# Replacements in a nanobody against a FeoA-like domain

The target is the ferrous iron transporter FeoA-like domain-containing protein from Chromatiaceae: MDQRVSTSLTLAQLPVGACAVVTRIVGGHELHRKLRGLGIRLGTELRVEHRRGSGLVVSAGNTRIALGGGIVEKLTVSRLDQPS

The starting nanobody, numbered sequentially along its chain like the target, is: DVQLVESGGGLVQPGGSLRLSCAASGRSLSNDVIGWFRQAPGKEREFVVAILRGIIIPDAVSLEGRFTISRDNAKNTVYLQINSLRPEDTAVYYCASVPRSSAPNLVDPANMEYWGQGTLVTVSS

Here is the predicted structure of the unmutated complex.
Amino acid sequence: MDQRVSTSLTLAQLPVGACAVVTRIVGGHELHRKLRGLGIRLGTELRVEHRRGSGLVVSAGNTRIALGGGIVEKLTVSRLDQPS
Amino acid sequence: DVQLVESGGGLVQPGGSLRLSCAASGRSLSNDVIGWFRQAPGKEREFVVAILRGIIIPDAVSLEGRFTISRDNAKNTVYLQINSLRPEDTAVYYCASVPRSSAPNLVDPANMEYWGQGTLVTVSS
């Protein structure tokens, strides 16, 4: 029996170099609009480029995005760089 | 040379259920993004739900719990179970796929490489 449960992680918990897809955004309409303006929505693939304090610099395609610590804790992701 | 063929659409009563199928051919799509979109008359095509290697990528519509995606890799087939159907669910439902790519918005219809021809779901009172 293979129990490969997709672990629900926040973006804040990912190591540098990890790739993941956004599966949930925990917040109201203002946060969703802010993230969409930055190019982040459900289904966006992100790579963690650098850790900066409690926040992260991520990339979405060719775009680098700096996210503060409060925001990175509100993005639920699933890792894409793990073996299936 | 991927082909996607949807089936399972039809006329249903409100509150009913349908299971749509998307049979893929040409190659295995086990590492592709495969998703369901729909287009109601007079409206833009909208994303419903997708799957990538067991990761389910939902949208606001699918978060209501009425739409469930599943995959059978042995049959190279993806399913959409639609429950508690409402008249506003009336639409042509499309299966679409794209190999995982550098494009960051994995479920943007503009990024999909292959589309099925669609299957009509009609919900009547």

All structures and binding effects here are predicted rather than measured, and they may be mistaken.

1. The starting nanobody is the first working design, the best so far against which a mutant is compared. D59L replaces a CDR2 aspartate that only grazes target L42. The mutant ranks lower and has no reliable pose. Pairing leucine with leucine looks reasonable, but the old contact is too faint to explain the decline.

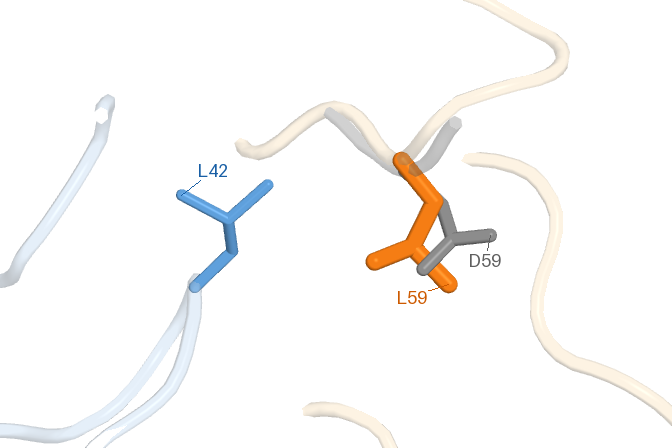
Close-up of D59L with target L42, showing the old side chain in gray, the new one in orange and the target in blue. Throughout, dashed lines are the polar contacts of just the one model drawn; some don't hold up in repeat predictions, and the text doesn't count them.

2. I57F changes a CDR2 isoleucine that rests against target V21. Predicted affinity falls, and the complex cannot be modelled with confidence. Both side chains are hydrophobic, so shape is the likely issue: a broad aromatic ring may not fit where a compact, branched group does.

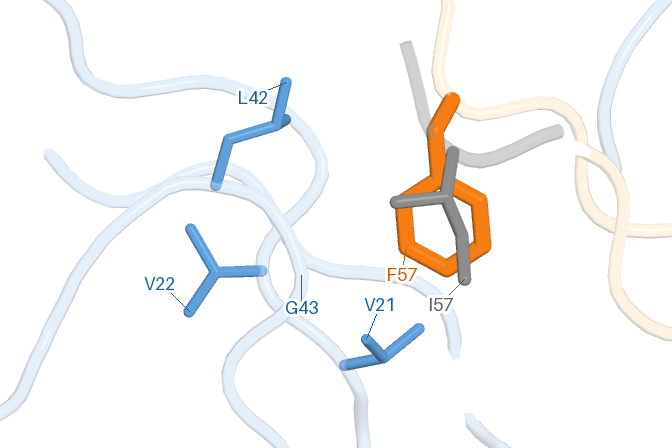
I57F with target V21, V22, L42 and G43.

3. S102D adds a negative charge at a CDR3 serine that has no lasting contact with the target. The replacement is computed to be unfavorable, and the binding mode becomes uncertain. No lost contact accounts for this, though the charge might disturb the loop.

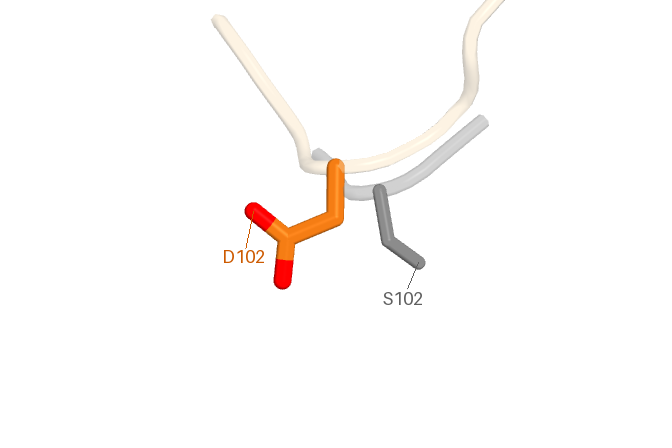
S102D, with no target residue near enough to draw.

4. R100L replaces a CDR3 arginine that forms a salt bridge with target E45 and lies against target L80. The mutant ranks far lower, with no dependable pose. Leucine cannot pair with glutamate, but arginine may also matter for the shape or charge of CDR3, and this mutant does not separate those roles.

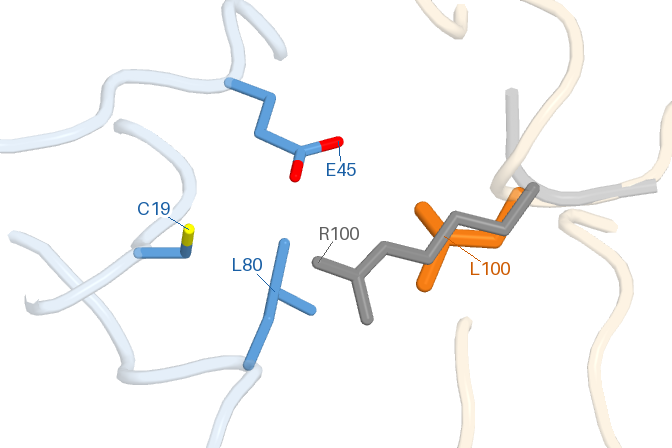
R100L with target C19, E45 and L80.

5. L106N alters a CDR3 leucine that packs against target V21 and E45 while its backbone hydrogen-bonds to that of target G43. The predicted effect is strongly negative, and no clear pose emerges. Asparagine is close in size, but its polar amide is probably a poor cover for valine and the carbon stem of glutamate.

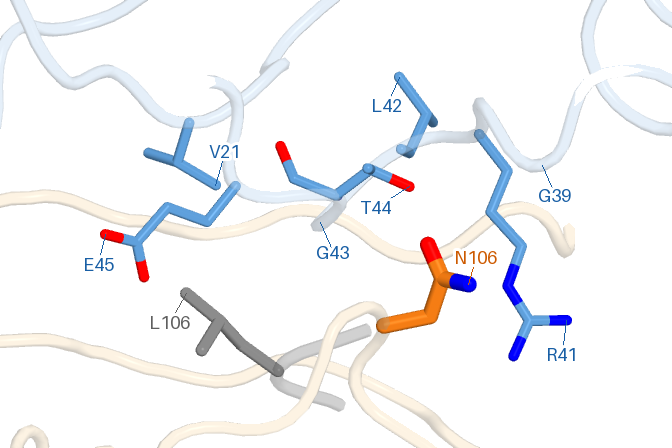
L106N with target V21, G43, E45 and nearby residues.

6. N105Q lengthens by one carbon a CDR3 side chain that hydrogen-bonds to target T44. The mutant is predicted to bind much more tightly and becomes the working design. Q105 keeps the bond to T44, adds hydrogen bonds to target R41 and the backbone of target G39, and packs against R41 and T44. Binder I55 also gains contact with target S6. The extra length seems to bring the same amide group within reach of partners that asparagine misses.

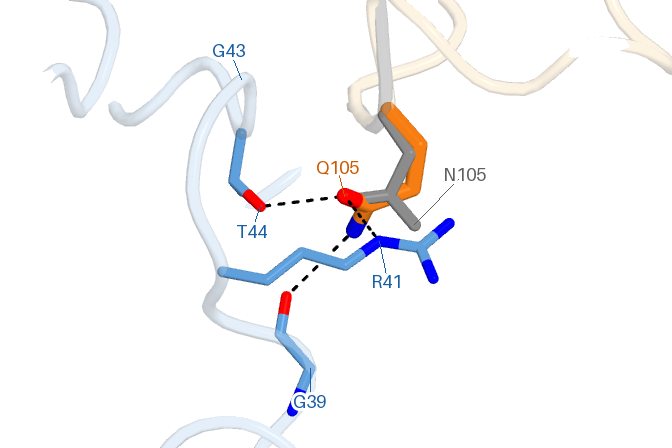
N105Q with target G39, R41, G43 and T44.

7. E113D shortens a CDR3 glutamate that makes no consistent contact with the target. Predicted affinity falls sharply, and the nanobody is no longer placed with confidence. The charge is unchanged and the contacts offer no explanation, although an effect on the base of the loop is possible.

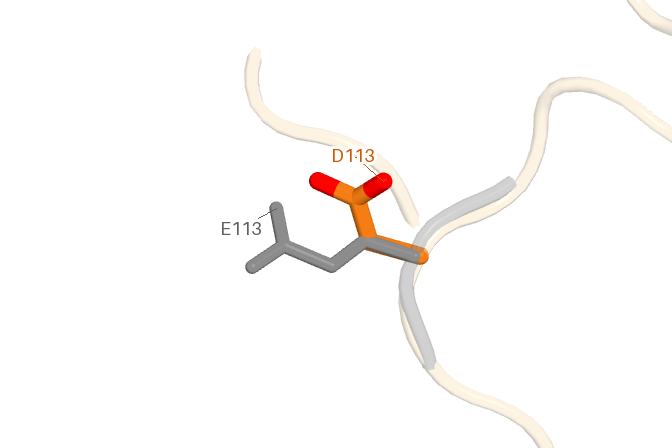
E113D, with no target residue near enough to draw.

8. L106P puts proline in place of the leucine that covers target V21 and E45 and bonds through its backbone to target G43. This is computed to be highly unfavorable, leaving no trustworthy pose. Proline lacks both leucine's reach and a backbone NH, so it may compromise packing and backbone pairing together.

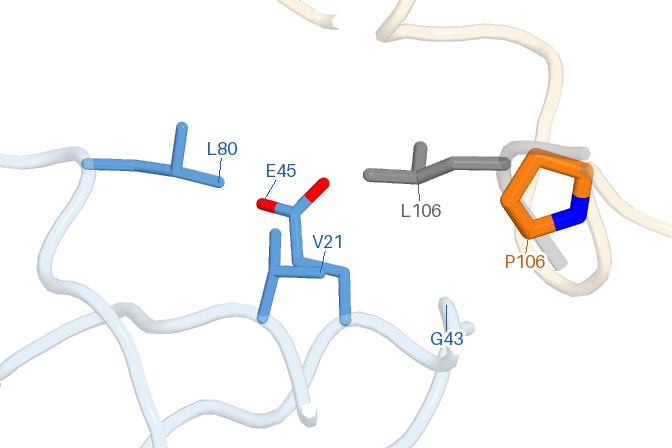
L106P with target V21, G43, E45 and L80.

9. P104G removes a CDR3 proline that sits against target A60 and G61 and shares a backbone hydrogen bond with target E45. The mutant ranks much lower. G104 keeps the backbone bond but loses the packing, while binder I55 parts from target S6 and binder Q105 stops packing on target R41. Exchanging a rigid ring for the most flexible residue probably loosens the loop, with effects beyond the replaced position.

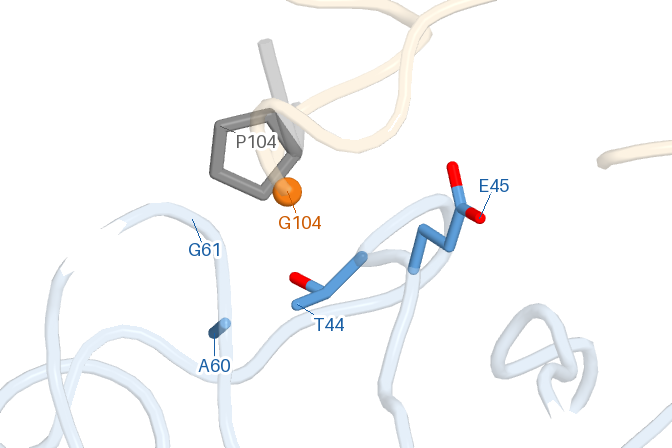
P104G with target T44, E45, A60 and G61.

10. Q105G strips away the side chain that hydrogen-bonds to target G39, R41 and T44. The mutant is predicted to bind far more weakly, and its pose is unresolved. Glycine has nothing to extend toward these partners, which likely explains the loss, and the added flexibility may contribute.

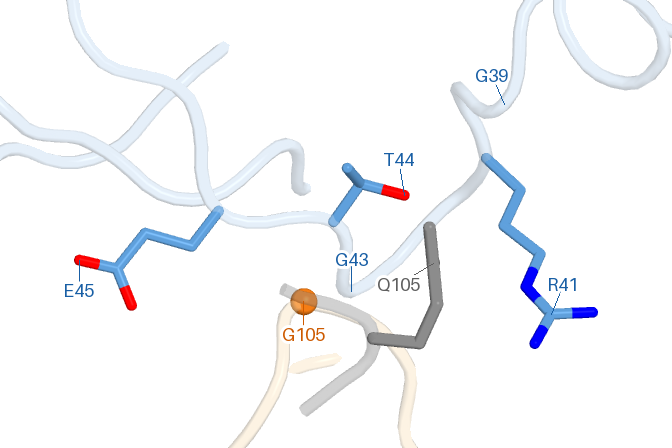
Q105G with target G39, R41, T44 and nearby residues.

11. D108G replaces the CDR3 aspartate that forms a salt bridge with target R41. Predicted affinity falls steeply, and no convincing complex is found. The simplest reading is that this arginine needs a negatively charged partner on the binder.

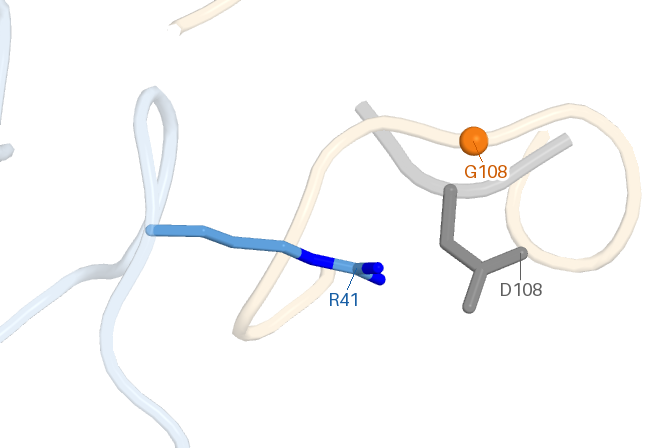
D108G with target R41.

12. P58L changes a CDR2 proline that lies against target T23 in the working design. The predicted effect is large and negative, with the pose left in doubt. Leucine offers more nonpolar surface, but it may crowd this spot or release a backbone shape that proline holds.

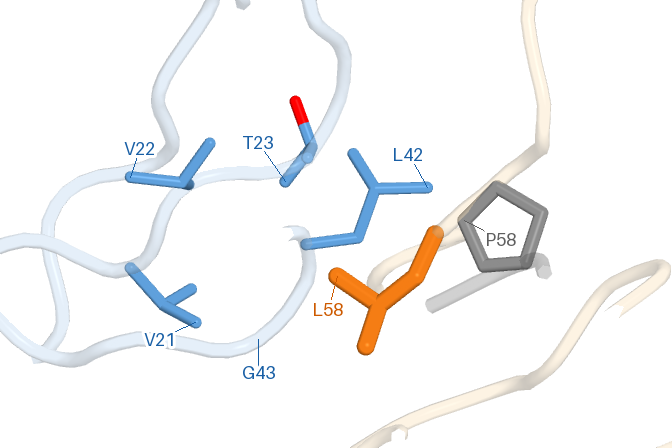
P58L with target T23 and its neighbors V21, V22, L42 and G43.

13. Q105R substitutes arginine for the glutamine that reaches target G39, R41 and T44. The mutant ranks far lower and yields no reliable binding mode. Arginine is longer and would bring a positive charge close to target R41. It also cannot accept hydrogen bonds through its side chain as glutamine can, so it seems a poor match.

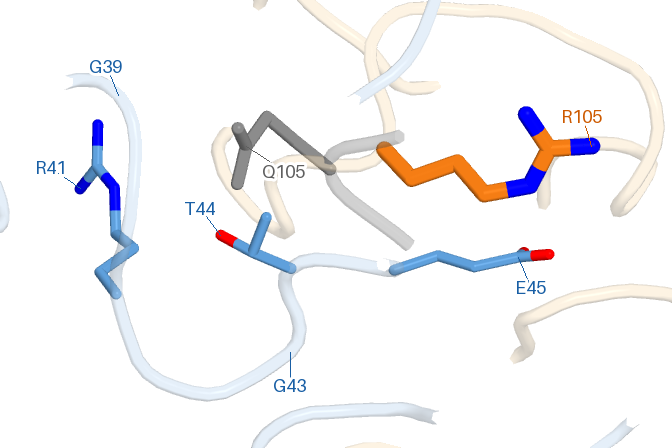
Q105R with target G39, R41, T44 and nearby residues.

14. Q105H places an imidazole ring where glutamine bonds to target G39, R41 and T44. The mutant is predicted to bind more weakly. H105 still packs against R41 and T44 and hydrogen-bonds to T44, but the bonds to G39 and R41 disappear, as does the contact of binder I55 with target S6. The ring appears to fill the space without reproducing the amide's bonding geometry.

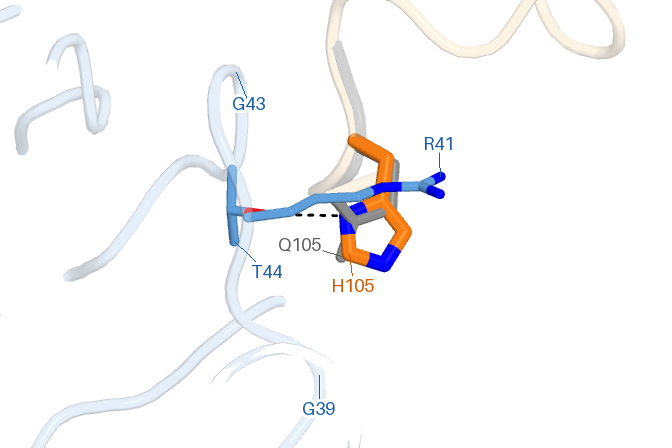
Q105H with target G39, R41, G43 and T44.

15. A103S adds a hydroxyl to a CDR3 alanine that has no stable contact with the target. Predicted affinity rises, and this mutant, which also carries N105Q, becomes the working design. S103 makes no stable contact either, and binder R100 loses both its salt bridge with target E45 and its packing on target L80. The contacts do not explain the gain; serine may subtly favor a useful loop shape. The result also suggests that the cost of R100L involves more than a lost salt bridge.

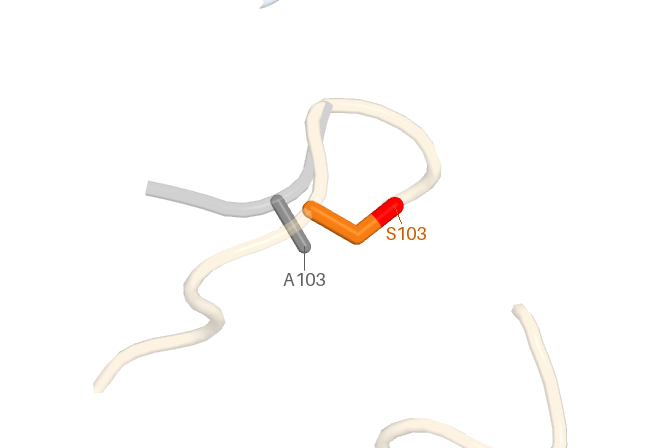
A103S, with no target residue near enough to draw.

16. D108W exchanges the aspartate paired with target R41 for a large aromatic residue. The replacement is computed to be very unfavorable. W108 packs against R41, but the salt bridge is gone and binder Q105 loses its hydrogen bond to the same arginine. Taken with D108G, this suggests that the charge pair is what counts, perhaps partly because it positions R41 for Q105.

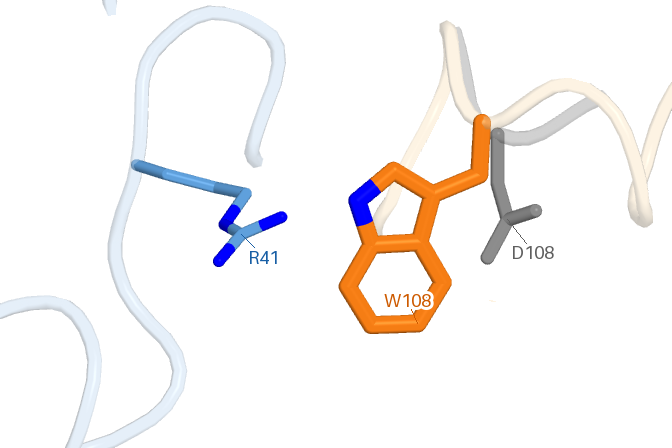
D108W with target R41.

17. L106G removes the side chain lying on target V21 and E45, at the position whose backbone pairs with target G43. The mutant ranks much lower. The pose shifts, and G106 only brushes target residues R41 to T44. Binder I57 slides from target V21 to L42 and G43, binder P58 leaves target T23, and binder P104 loses its backbone bond to target E45, although the R100 salt bridge returns. Leucine thus appears to anchor the placement of both CDR2 and CDR3.

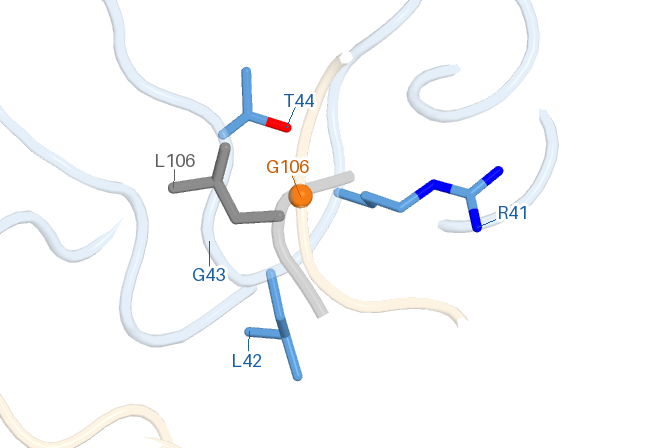
L106G with target R41, L42, G43 and T44.

18. Q105R is now made alongside S103, again replacing the glutamine bonded to target G39, R41 and T44. The mutant is predicted to bind much more weakly. R105 makes only a glancing contact with target G43, and binder D108 loses its salt bridge with target R41. Binder R100 regains target E45 and L80, which does not compensate. A second positive charge probably disrupts the polar network around R41.

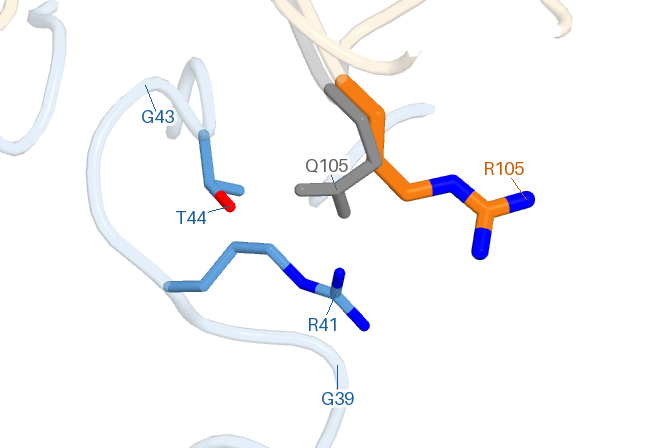
Q105R with target G39, R41, G43 and T44.

19. P104N replaces the proline that packs on target A60 and G61 and bonds to the backbone of target E45. Predicted affinity falls markedly. Yet N104 keeps all these contacts, and binder R100 recovers target E45 and L80, so the contacts do not explain the result. Since glycine also fares badly here, proline's restraint on the backbone is the likeliest thing both mutants lack.

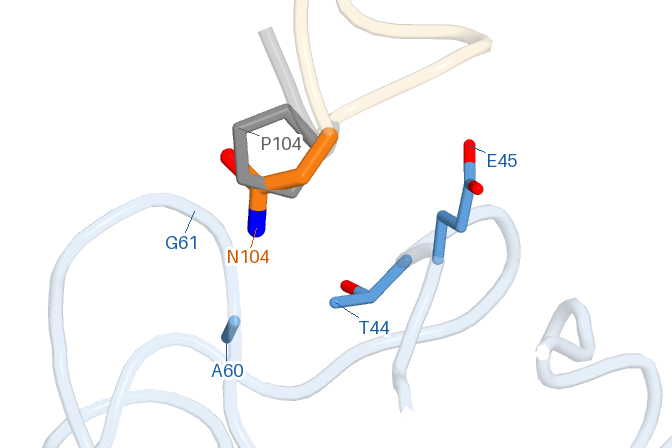
P104N with target T44, E45, A60 and G61.

The best design overall carries N105Q and A103S, ranks far higher than the start and has a confidently predicted interface: DVQLVESGGGLVQPGGSLRLSCAASGRSLSNDVIGWFRQAPGKEREFVVAILRGIIIPDAVSLEGRFTISRDNAKNTVYLQINSLRPEDTAVYYCASVPRSSSPQLVDPANMEYWGQGTLVTVSS

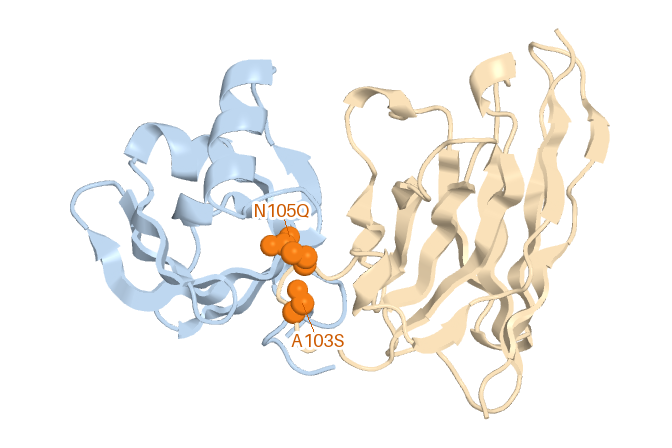
The whole final complex, with the target in pale blue, the binder in pale orange and the side chains that differ from the start as orange spheres.

Against this target, the predictions favor a CDR3 that pairs backbone to backbone with target G43 and E45 and supports that pairing with closely matched side chains. Binder position 104 prefers rigid proline against target A60 and G61, and position 106 prefers hydrophobic leucine over target V21 and E45. Position 105 does best with glutamine, a neutral amide long enough to reach target G39, R41 and T44. Position 108 calls for a negative charge opposite target R41. Serine is favored over alanine at 103, for no visible reason.

In CDR2, the modelled interface rests on compact nonpolar residues: binder I55 and I57 on target V21, and binder P58 on target T23. Binder L52 and R53 meet target L80, though they, like I55, are untested.

The predictions argue against glycine in the contact stretch of CDR3, positive charge at 105, bulkier residues at 57 and 58, and trading the salt bridge at 108 for aromatic packing. They also favor leaving binder D59, R100, S102 and E113 as they are, since a residue with little or no steady contact is not necessarily free to change.